The binder covers a strongly charged surface on its target. One loop carries a run of acidic side chains, the ground opposite is rich in arginine and lysine, and a pair of aromatic residues sits at one edge. The target is a bacterial capsule biosynthesis phosphatase, possibly a single domain of it. The binder is a nanobody, a single antibody domain that makes contact mostly through three loops, CDR1, CDR2 and CDR3. Every structure and every binding outcome here is computed by structure prediction; none has been measured.

Target sequence: MKNIVIDLDGTLTEDIDVEYSDKPVRVEVVKKLKEYKAMGFNIIISTSRGMRTYNGDIGKINAKVLPDIVAWLNKHNIPYDSIMVGKAWCGFDGFYIDDKAIRPSEFVQKSYTEIQDMLSQEVAYKQIICDKSKNS

Starting binder sequence: QVKLQESGGGLVQPGESLTLSCAVSVRLSSFNLVGWYRQAPGKQREMVASINKDGETNYLDSVKGRFTVSRDNTKNTVKLQMNSLKPEDTAIYYCNAFYDGMFSQREYWGQGTQVTVSS

Folding the sequences together gives this model.
């Protein structure tokens, strides 16, 4: 089974000004996500929503945040097979590191083959570093 | 756009009280978490008190029992009642409002108000 684990923070919605709380869905990202679903990918939503608000209390997030997430996803016909709350929040000045991660712009602009090629470059980098360590 | 303006800071004696107020330029009810941070010279900014959209509060251990945070969604204000002030409470106090959208987080800061407790 092929999985997409998608973080939807700033991906499916534009950055929001509080006065414009009903910002539209980023249709280009959703279109791509539907294409991958049709290709047989399993879609896993992963979100840090509520982690700061409820001090990491997963039980409260499940009770008070998750229903709103589900309602919004269904309202906008966003495909998903499962939802994972409790993603670690990296803060405003942090970032995530993962050898299988791509940016939303890369997801929109690149084909599946181009993404596979880009991710394979990280595998090649690991091999180069490993060979240098063995030869030193 | 979103503006937070603090007031109520000043110079006080140990054991006295102050009330800080933060006026928010948009609907306060849109924020998931609002509260107060402080920063003393040479130290990192630290959370002092917060109140979420459900009215649940959280406090820095050293101020618990002395400080009370509240929010008034109809007046778009956040308040910090500071009782039994100590010299170690001396800092610039900042209002913070946090929006926890489904797929984006944003926060907004006030300019800060100085609280000085004489030693």
């Amino acid at each position: 089974m092929k999985n997409i684990v998608i973080d939807l923070d700033g991906t499916l919605t534009e950055d929001i000004d509080v006065e414009y709380s009903d910002k539209p869905v980023r249709v280009e990202v959703v279109k791509k996500l539907k294409e991958y679903k049709a290709m047989g990918f399993n879609i896993i939503i992963s979100t840090s929503r509520g982690m700061r608000t409820y001090n990491g209390d997963i039980g409260k997030i499940n009770a008070k945040v998750l229903p709103d997430i589900v309602a919004w996803l269904n309202k906008h016909n966003i495909p998903y097979d499962s939802i994972m709350v409790g993603k670690a929040w990296c803060g405003f000045d942090g970032f995530y590191i993962d050898d299988k991660a791509i940016r939303p712009s890369e997801f929109v602009q690149k084909s599946y083959t181009e993404i596979q090629d880009m991710l394979s470059q990280e595998v090649a980098y690991k091999q180069i570093i490993c060979d240098k360590s063995k030869n030193s | 756009q979103v503006k937070l303006q603090e007031s109520g800071g000043g110079l006080v004696q140990p054991g006295e009280s102050l009330t800080l107020s933060c006026a928010v330029s948009v609907r306060l009810s849109s924020f998931n978490l609002v509260g107060w941070y402080r920063q003393a010279p040479g130290k990192q900014r630290e959370m002092v008190a917060s109140i979420n959209k459900d009215g649940e509060t959280n406090y820095l251990d050293s101020v618990k029992g002395r400080f009370t945070v509240s929010r008034d969604n109809t007046k778009n204000t956040v308040k910090l009642q500071m009782n039994s002030l100590k010299p170690e409470d001396t800092a610039i106090y900042y209002c913070n409002a946090f929006y926890d959208g489904m797929f984006s987080q944003r926060e907004y800061w006030g300019q800060g108000t100085q609280v000085t407790v004489s030693s």

Numbering simply counts along each chain. On the target, the acidic loop holds D9, D15, D17 and E19, the basic residues are R49, R52, K60 and K64, and the aromatic pair is W89 and F92. In the starting binder, D54 and E56 of CDR2 form salt bridges with K60 and K64: D54 with K64, E56 with K60. In CDR3, E107 pairs with R52, F98 lies across R52, W89 and F92, and the D100 side chain hydrogen-bonds to the backbone of G50. In CDR1, N32 rests on T53 and L33 on R52. This binder is the first parent sequence.

Change: L33Y, D54M and F103Y. Predicted effect on the binder's hold on the target: much looser. The parent sequence stays. L33 sits against the target's R52, D54 holds K64 and Y54, and F103 lies on T13 and W72. The model settles on no reliable pose for the variant, so the new contacts are unknown. One likely factor is charge: methionine at 54 cannot form a salt bridge with K64.

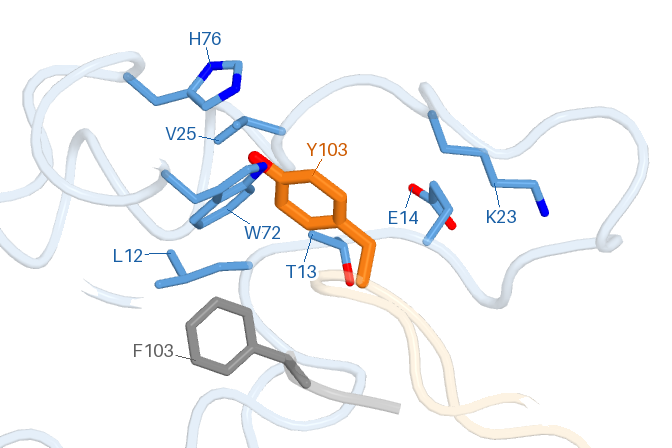
F103Y, with the variant laid onto the earlier design's pose, near T13, K23 and W72; the old side chain is gray, the new one orange and the target's residues blue. Only one of the repeated predictions is pictured each time, with dashes for its possible hydrogen bonds; the description keeps to bonds found in a majority of the models.

The variant with S30I, M102L and S104G shows improved predicted binding to the target, and it becomes the parent sequence. In CDR1, S30 has no steady contact, while I30 rests on V18. In CDR3, M102 touches R49, D68 and W72; L102 instead sits on T13 and W72, and its backbone hydrogen-bonds to T13. Position 104 stays at the fringe, near D9. Nearby, F103 trades W72 for I16 and V18, and N96 loses a hydrogen bond to R52. A greasy side chain at 30 plausibly suits V18, but the three swaps arrive together and cannot be ranked.

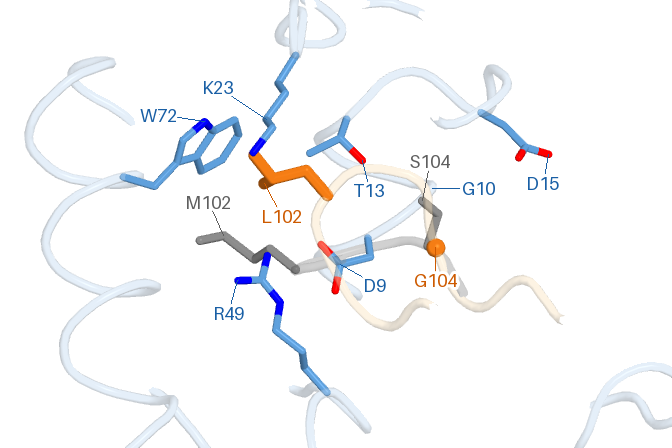
M102L and S104G, shown with D9, T13, R49 and W72 of the target.

With L33H, F98I and R106D in place, binding to the target is predicted to be far weaker than for the parent sequence, which is kept. L33 rests on R52, and F98 covers R52, W89 and F92. R106 forms a salt bridge with D15, and its side chain hydrogen-bonds to the backbone of I16. No dependable pose emerges for the variant. A probable contributor is R106D, which would set a negative charge where a positive one had faced the target's acid.

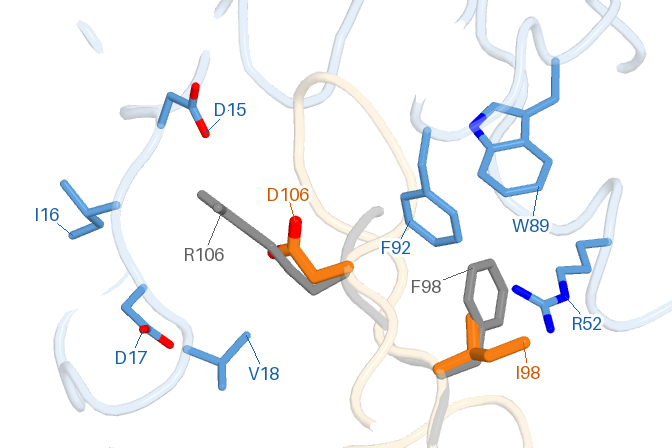
R106D and F98I, with the variant laid onto the earlier design's pose, beside D15, I16, R52, W89 and F92.

The G104S variant's affinity for the target is estimated to be far lower than that of the parent sequence, so G104 remains. This single swap isolates the position in the present background. G104 lies in CDR3 and only grazes D9, and the model offers no trustworthy pose once serine is there. The contacts do not explain so large a drop, especially as the starting binder carries serine here alongside M102 and S30.

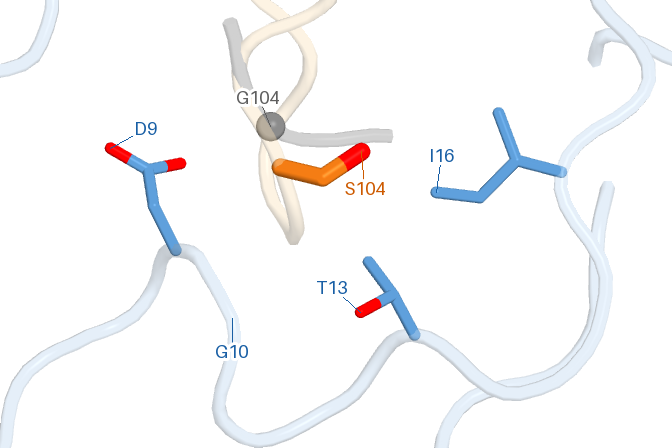
G104S, shown with D9, G10, T13 and I16 of the target.

Were the binder to take on N32V, F98Y and E107T, the predicted result would be a large loss of binding. The parent sequence is unchanged. N32 touches T53, F98 spreads over R52, W89 and F92, and E107 both pairs with R52 and lies against F92. The variant's pose is too uncertain to read. Part of the loss may come from E107T, since uncharged threonine cannot form a salt bridge with R52.

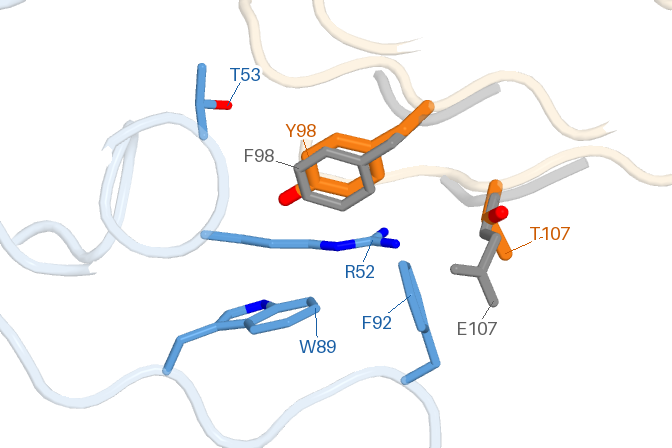
F98Y and E107T, shown with R52, T53, W89 and F92 of the target.

When N32Y, D100Y and L102R are applied, contact with the target is expected to weaken, and the parent sequence carries on. Here the model does give a pose, but a different one. D100 had touched R49 and bonded through its side chain to the backbone of G50; Y100 now lies on K34, N77 and P79. Y32 skims K34 instead of resting on T53, and R102 leaves T13 and W72 for the fringes of N74, K75 and N77. The bulk of tyrosine at 100, where a small acid had been, may be one reason the old placement is lost.

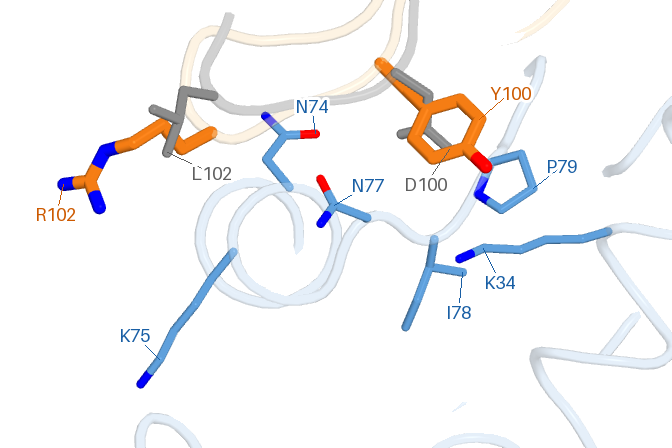
D100Y and L102R, with the old binder laid onto the new pose, near K34, K75, N77 and P79.

Change: L33Y, G101N and Y108T. Predicted effect on the binder's hold on the target: much looser. The parent sequence is retained. L33 sits on R52, G101 passes close to D9 and R49, and Y108 hydrogen-bonds to D17. With these swaps the model finds no pose worth trusting. Threonine keeps a hydroxyl but is much shorter than tyrosine, so the link to D17 may be out of reach.

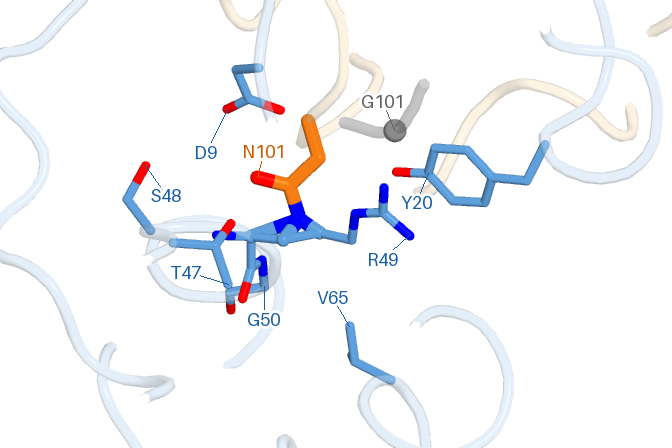
G101N, shown with D9, Y20, R49 and G50 of the target.

The variant with G101D, R106I and E107V shows greatly reduced predicted binding to the target, and the parent sequence stands. G101 runs close to D9 and R49, R106 pairs with D15, and E107 pairs with R52. The variant has no well-defined pose. Isoleucine and valine carry no charge, so both salt bridges would go at once, which probably contributes; the share due to G101D cannot be separated.

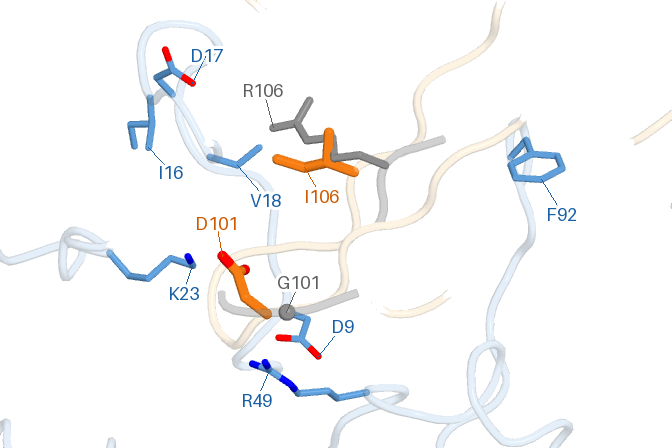
R106I and G101D, shown with D9, I16, D17, R49 and F92 of the target.

With V26N in place, binding to the target is predicted to be about the same as for the parent sequence, which is not replaced. Position 26 is in CDR1, at the rim of the interface. Valine only brushes E19, and asparagine does likewise. With so little contact either way, the change from greasy to polar probably has little to act on.

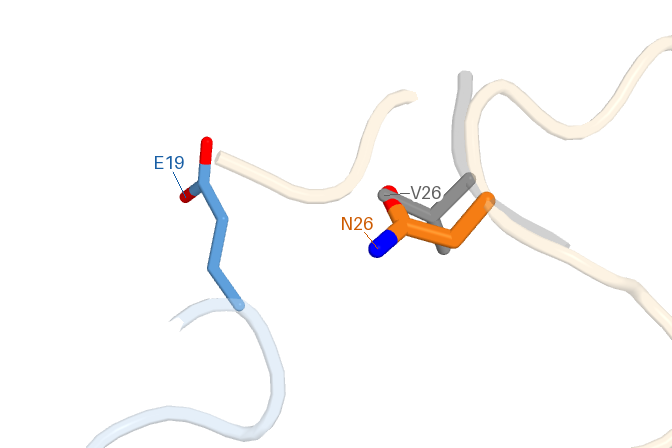
V26N, shown beside E19 of the target.

The affinity of the variant with N52Q, F98Q and G101H for the target is estimated to be far lower than that of the parent sequence, which is kept. N52, in CDR2, lightly meets T53 and Y54. F98 lies on R52, W89 and F92, and G101 skirts D9 and R49. No pose can be relied on for the variant. Glutamine is polar and has no ring, so it is likely a poor stand-in for phenylalanine beside W89 and F92.

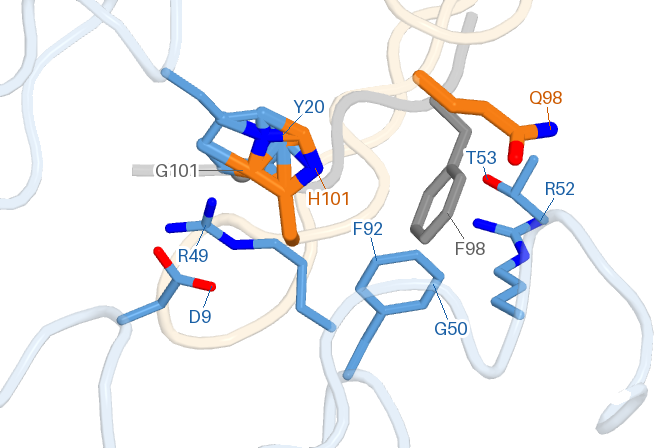
F98Q and G101H, shown with D9, R49, R52 and F92 of the target.

Were the binder to take on L102I, the predicted result would be essentially no change in binding, and the parent sequence keeps its leucine. L102 lies on T13 and W72, with its backbone hydrogen-bonded to T13. I102 keeps that backbone bond and the contact with W72, and touches P24 rather than T13 with its side chain. The two residues are alike in size and greasiness, which probably accounts for the tie.

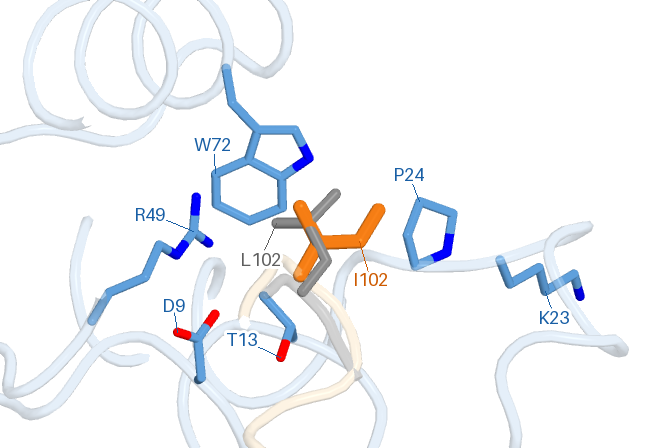
L102I, shown with T13, P24, R49 and W72 of the target.

When Y99T, D100S and L102P are applied, contact with the target is expected to weaken greatly. The parent sequence is untouched. Y99 rests on V18, the D100 side chain bonds to the backbone of G50 while sitting uncomfortably close to acidic D9, and L102 meets T13 and W72. The variant yields no firm pose. Proline is rigid and may force this stretch of CDR3 out of shape, though the other two swaps could matter as much.

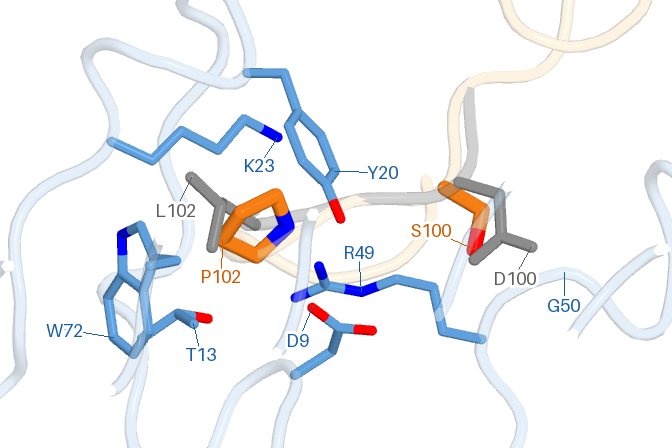
L102P and D100S, shown with D9, T13, R49, G50 and W72 of the target.

Change: Y99V, L102Y and E107Y. Predicted effect on the binder's hold on the target: much looser. The parent sequence remains. Y99 covers V18, L102 sits on T13 and W72, and E107 pairs with R52 and lies on F92. Again, the model cannot place the variant with any assurance. Tyrosine at 107 brings an aromatic ring but no negative charge, so the salt bridge with R52 would be lost, a plausible part of the cost.

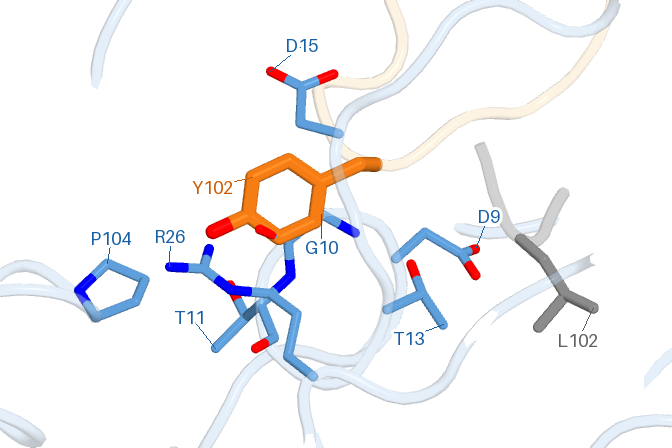
L102Y, with the variant laid onto the earlier design's pose, near D9, T13, D15 and R26.

The N32T variant shows improved predicted binding to the target and becomes the parent sequence. It is a single swap, so the gain belongs to it. N32 only rests on T53, whereas T32 keeps that contact and adds a hydrogen bond to the same residue. Around it, K53 gains a hydrogen bond to Y54 and N96 regains one to R52, while D54 loses its salt bridge with K64. Threonine, small with both a methyl and a hydroxyl group, probably matches its counterpart on the target well.

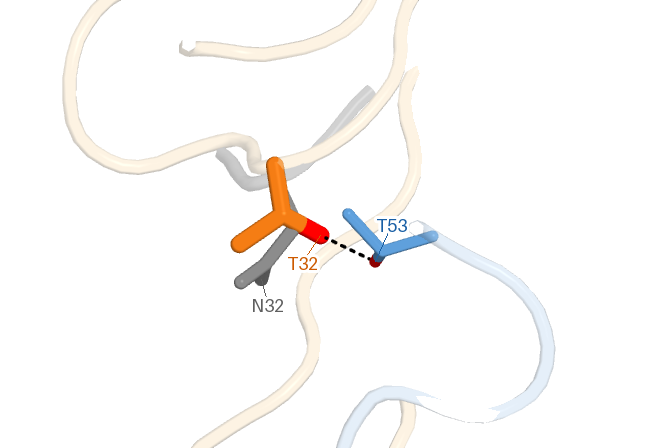
N32T, shown beside T53 of the target.

With E56D in place, binding to the target is predicted to be about the same as for the parent sequence, which keeps glutamate. E56 is in CDR2 and forms a salt bridge with K60; D56 forms it too. F103 also picks up a contact with S21. The shared negative charge is the likely reason that the shorter side chain serves equally well.

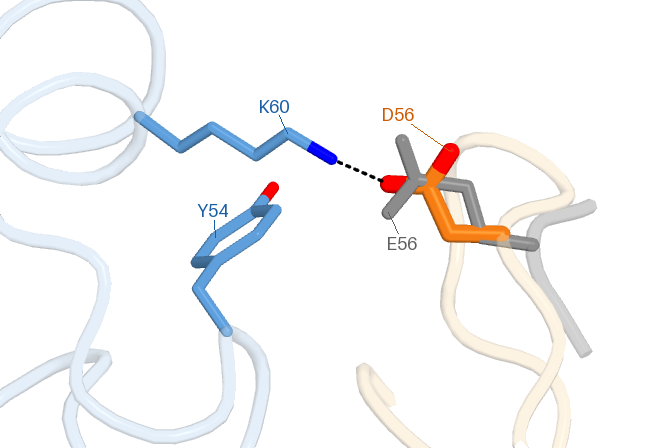
E56D, shown with Y54 and K60 of the target.

The affinity of the variant with N52H, D54A and N96F for the target is estimated to be far lower than that of the parent sequence, which holds its place. N52 lies near T53 and Y54, D54 hydrogen-bonds to Y54, and N96 hydrogen-bonds to R52. The variant has no convincing pose. The side chain of alanine cannot hydrogen-bond, so the tie to Y54 would be cut, which may explain some of the loss.

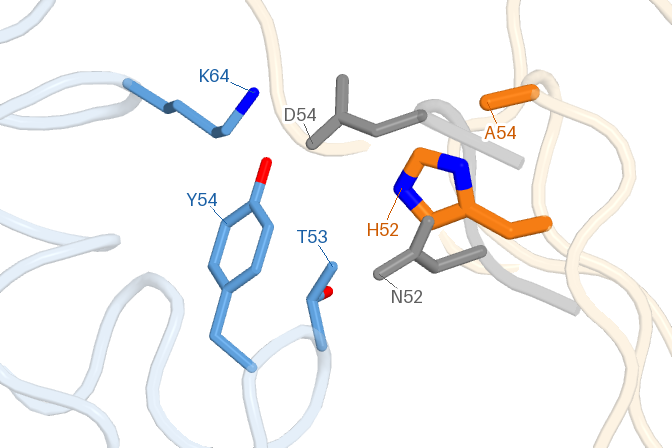
N52H and D54A, shown with T53, Y54 and K64 of the target.

Were the binder to take on T32R, D54G and F98Y, the predicted result would be a large loss of binding, and the parent sequence is kept. T32 both touches and hydrogen-bonds to T53, D54 bonds to Y54, and F98 spans R52, W89 and F92. The model gives no pose firm enough to interpret. Arginine is much larger than threonine and may not fit snugly against T53, but the swaps cannot be told apart.

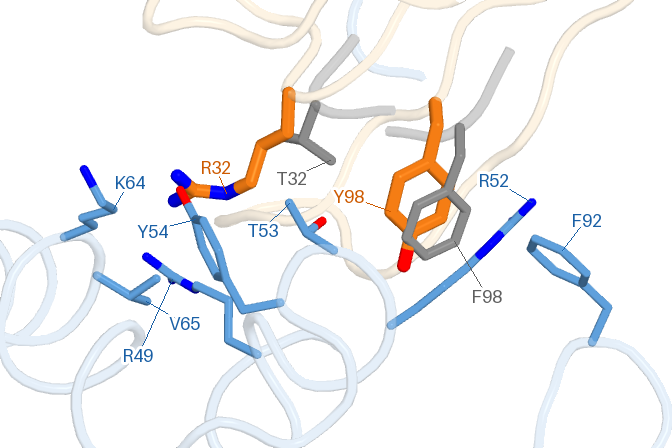
F98Y and T32R, shown with R52, T53, Y54 and F92 of the target.

When Y99S, F103L and Q105G are applied, contact with the target is expected to strengthen greatly, and this variant becomes the parent sequence. The binder shifts on the surface. Y99 had rested on V18; S99 sits on Y20. F103 had touched I16, V18, Y20 and P24, while L103 only grazes G91 and F92. Q105 had lain on W89 and F92, and G105 just skims F92. In CDR1, R27 now forms a salt bridge with E19, S29 hydrogen-bonds to E19, and framework residue V2 meets D17. N96 loses its bond to R52, and L102 loses its backbone bond to T13. Three smaller side chains may let the binder settle differently, but nothing here shows which of them matters.

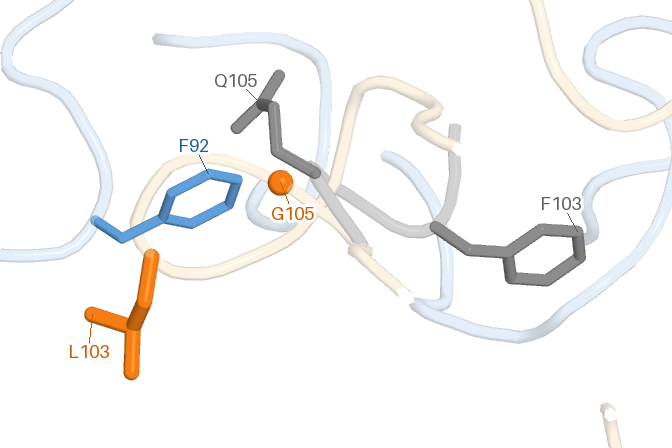
F103L and Q105G, with the old binder laid onto the new pose, near F92.

That last variant is the best design overall, predicted to bind far better than the starting binder. It differs by S30I, N32T, Y99S, M102L, F103L, S104G and Q105G.

Best design sequence: QVKLQESGGGLVQPGESLTLSCAVSVRLSIFTLVGWYRQAPGKQREMVASINKDGETNYLDSVKGRFTVSRDNTKNTVKLQMNSLKPEDTAIYYCNAFSDGLLGGREYWGQGTQVTVSS

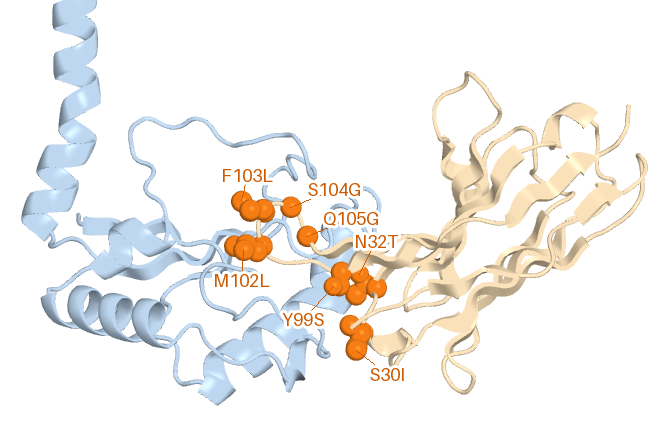
The whole complex, with the target pale blue, the binder pale orange and the side chains that differ from the start shown as orange spheres.

What this target wants, as far as the predictions go, is charge matched to charge around an aromatic anchor. Against the acidic loop, they favor a positive side chain at 106, which reaches D15 and D17 in the best design, with R27 pairing with E19 and Y108 bonding to D17. Against the basic side, they favor acids: 107 for R52, 54 for K64 and Y54, and 56 for K60, where aspartate and glutamate do equally well. Uncharged swaps at 54 and 107, and the loss of arginine at 106, appear only in variants predicted to fail, though always in company.

F98 is best left as phenylalanine over R52, W89 and F92; isoleucine, glutamine and even tyrosine feature only in losing sets. L33 looks similar, with tyrosine and histidine both in losing company. Position 32 wants something small that can hydrogen-bond to T53: threonine is favored on its own evidence, while valine, tyrosine and arginine come only in losing sets. I30 offers V18 a greasy partner, but its share of the gain is untested.

In CDR3, D100 is worth keeping for its bond to the backbone of G50, despite its closeness to D9. Position 102 accepts leucine or isoleucine; arginine, proline and tyrosine are doubtful. Glycine at 104 has direct support in the background where it was tested, and G101 is prudent to leave alone. S99, L103 and G105 should travel as a set, since threonine or valine at 99 appears in losing variants and none of the three has been tried alone. Above all, the predictions advise against removing a charge that already has its opposite across the interface.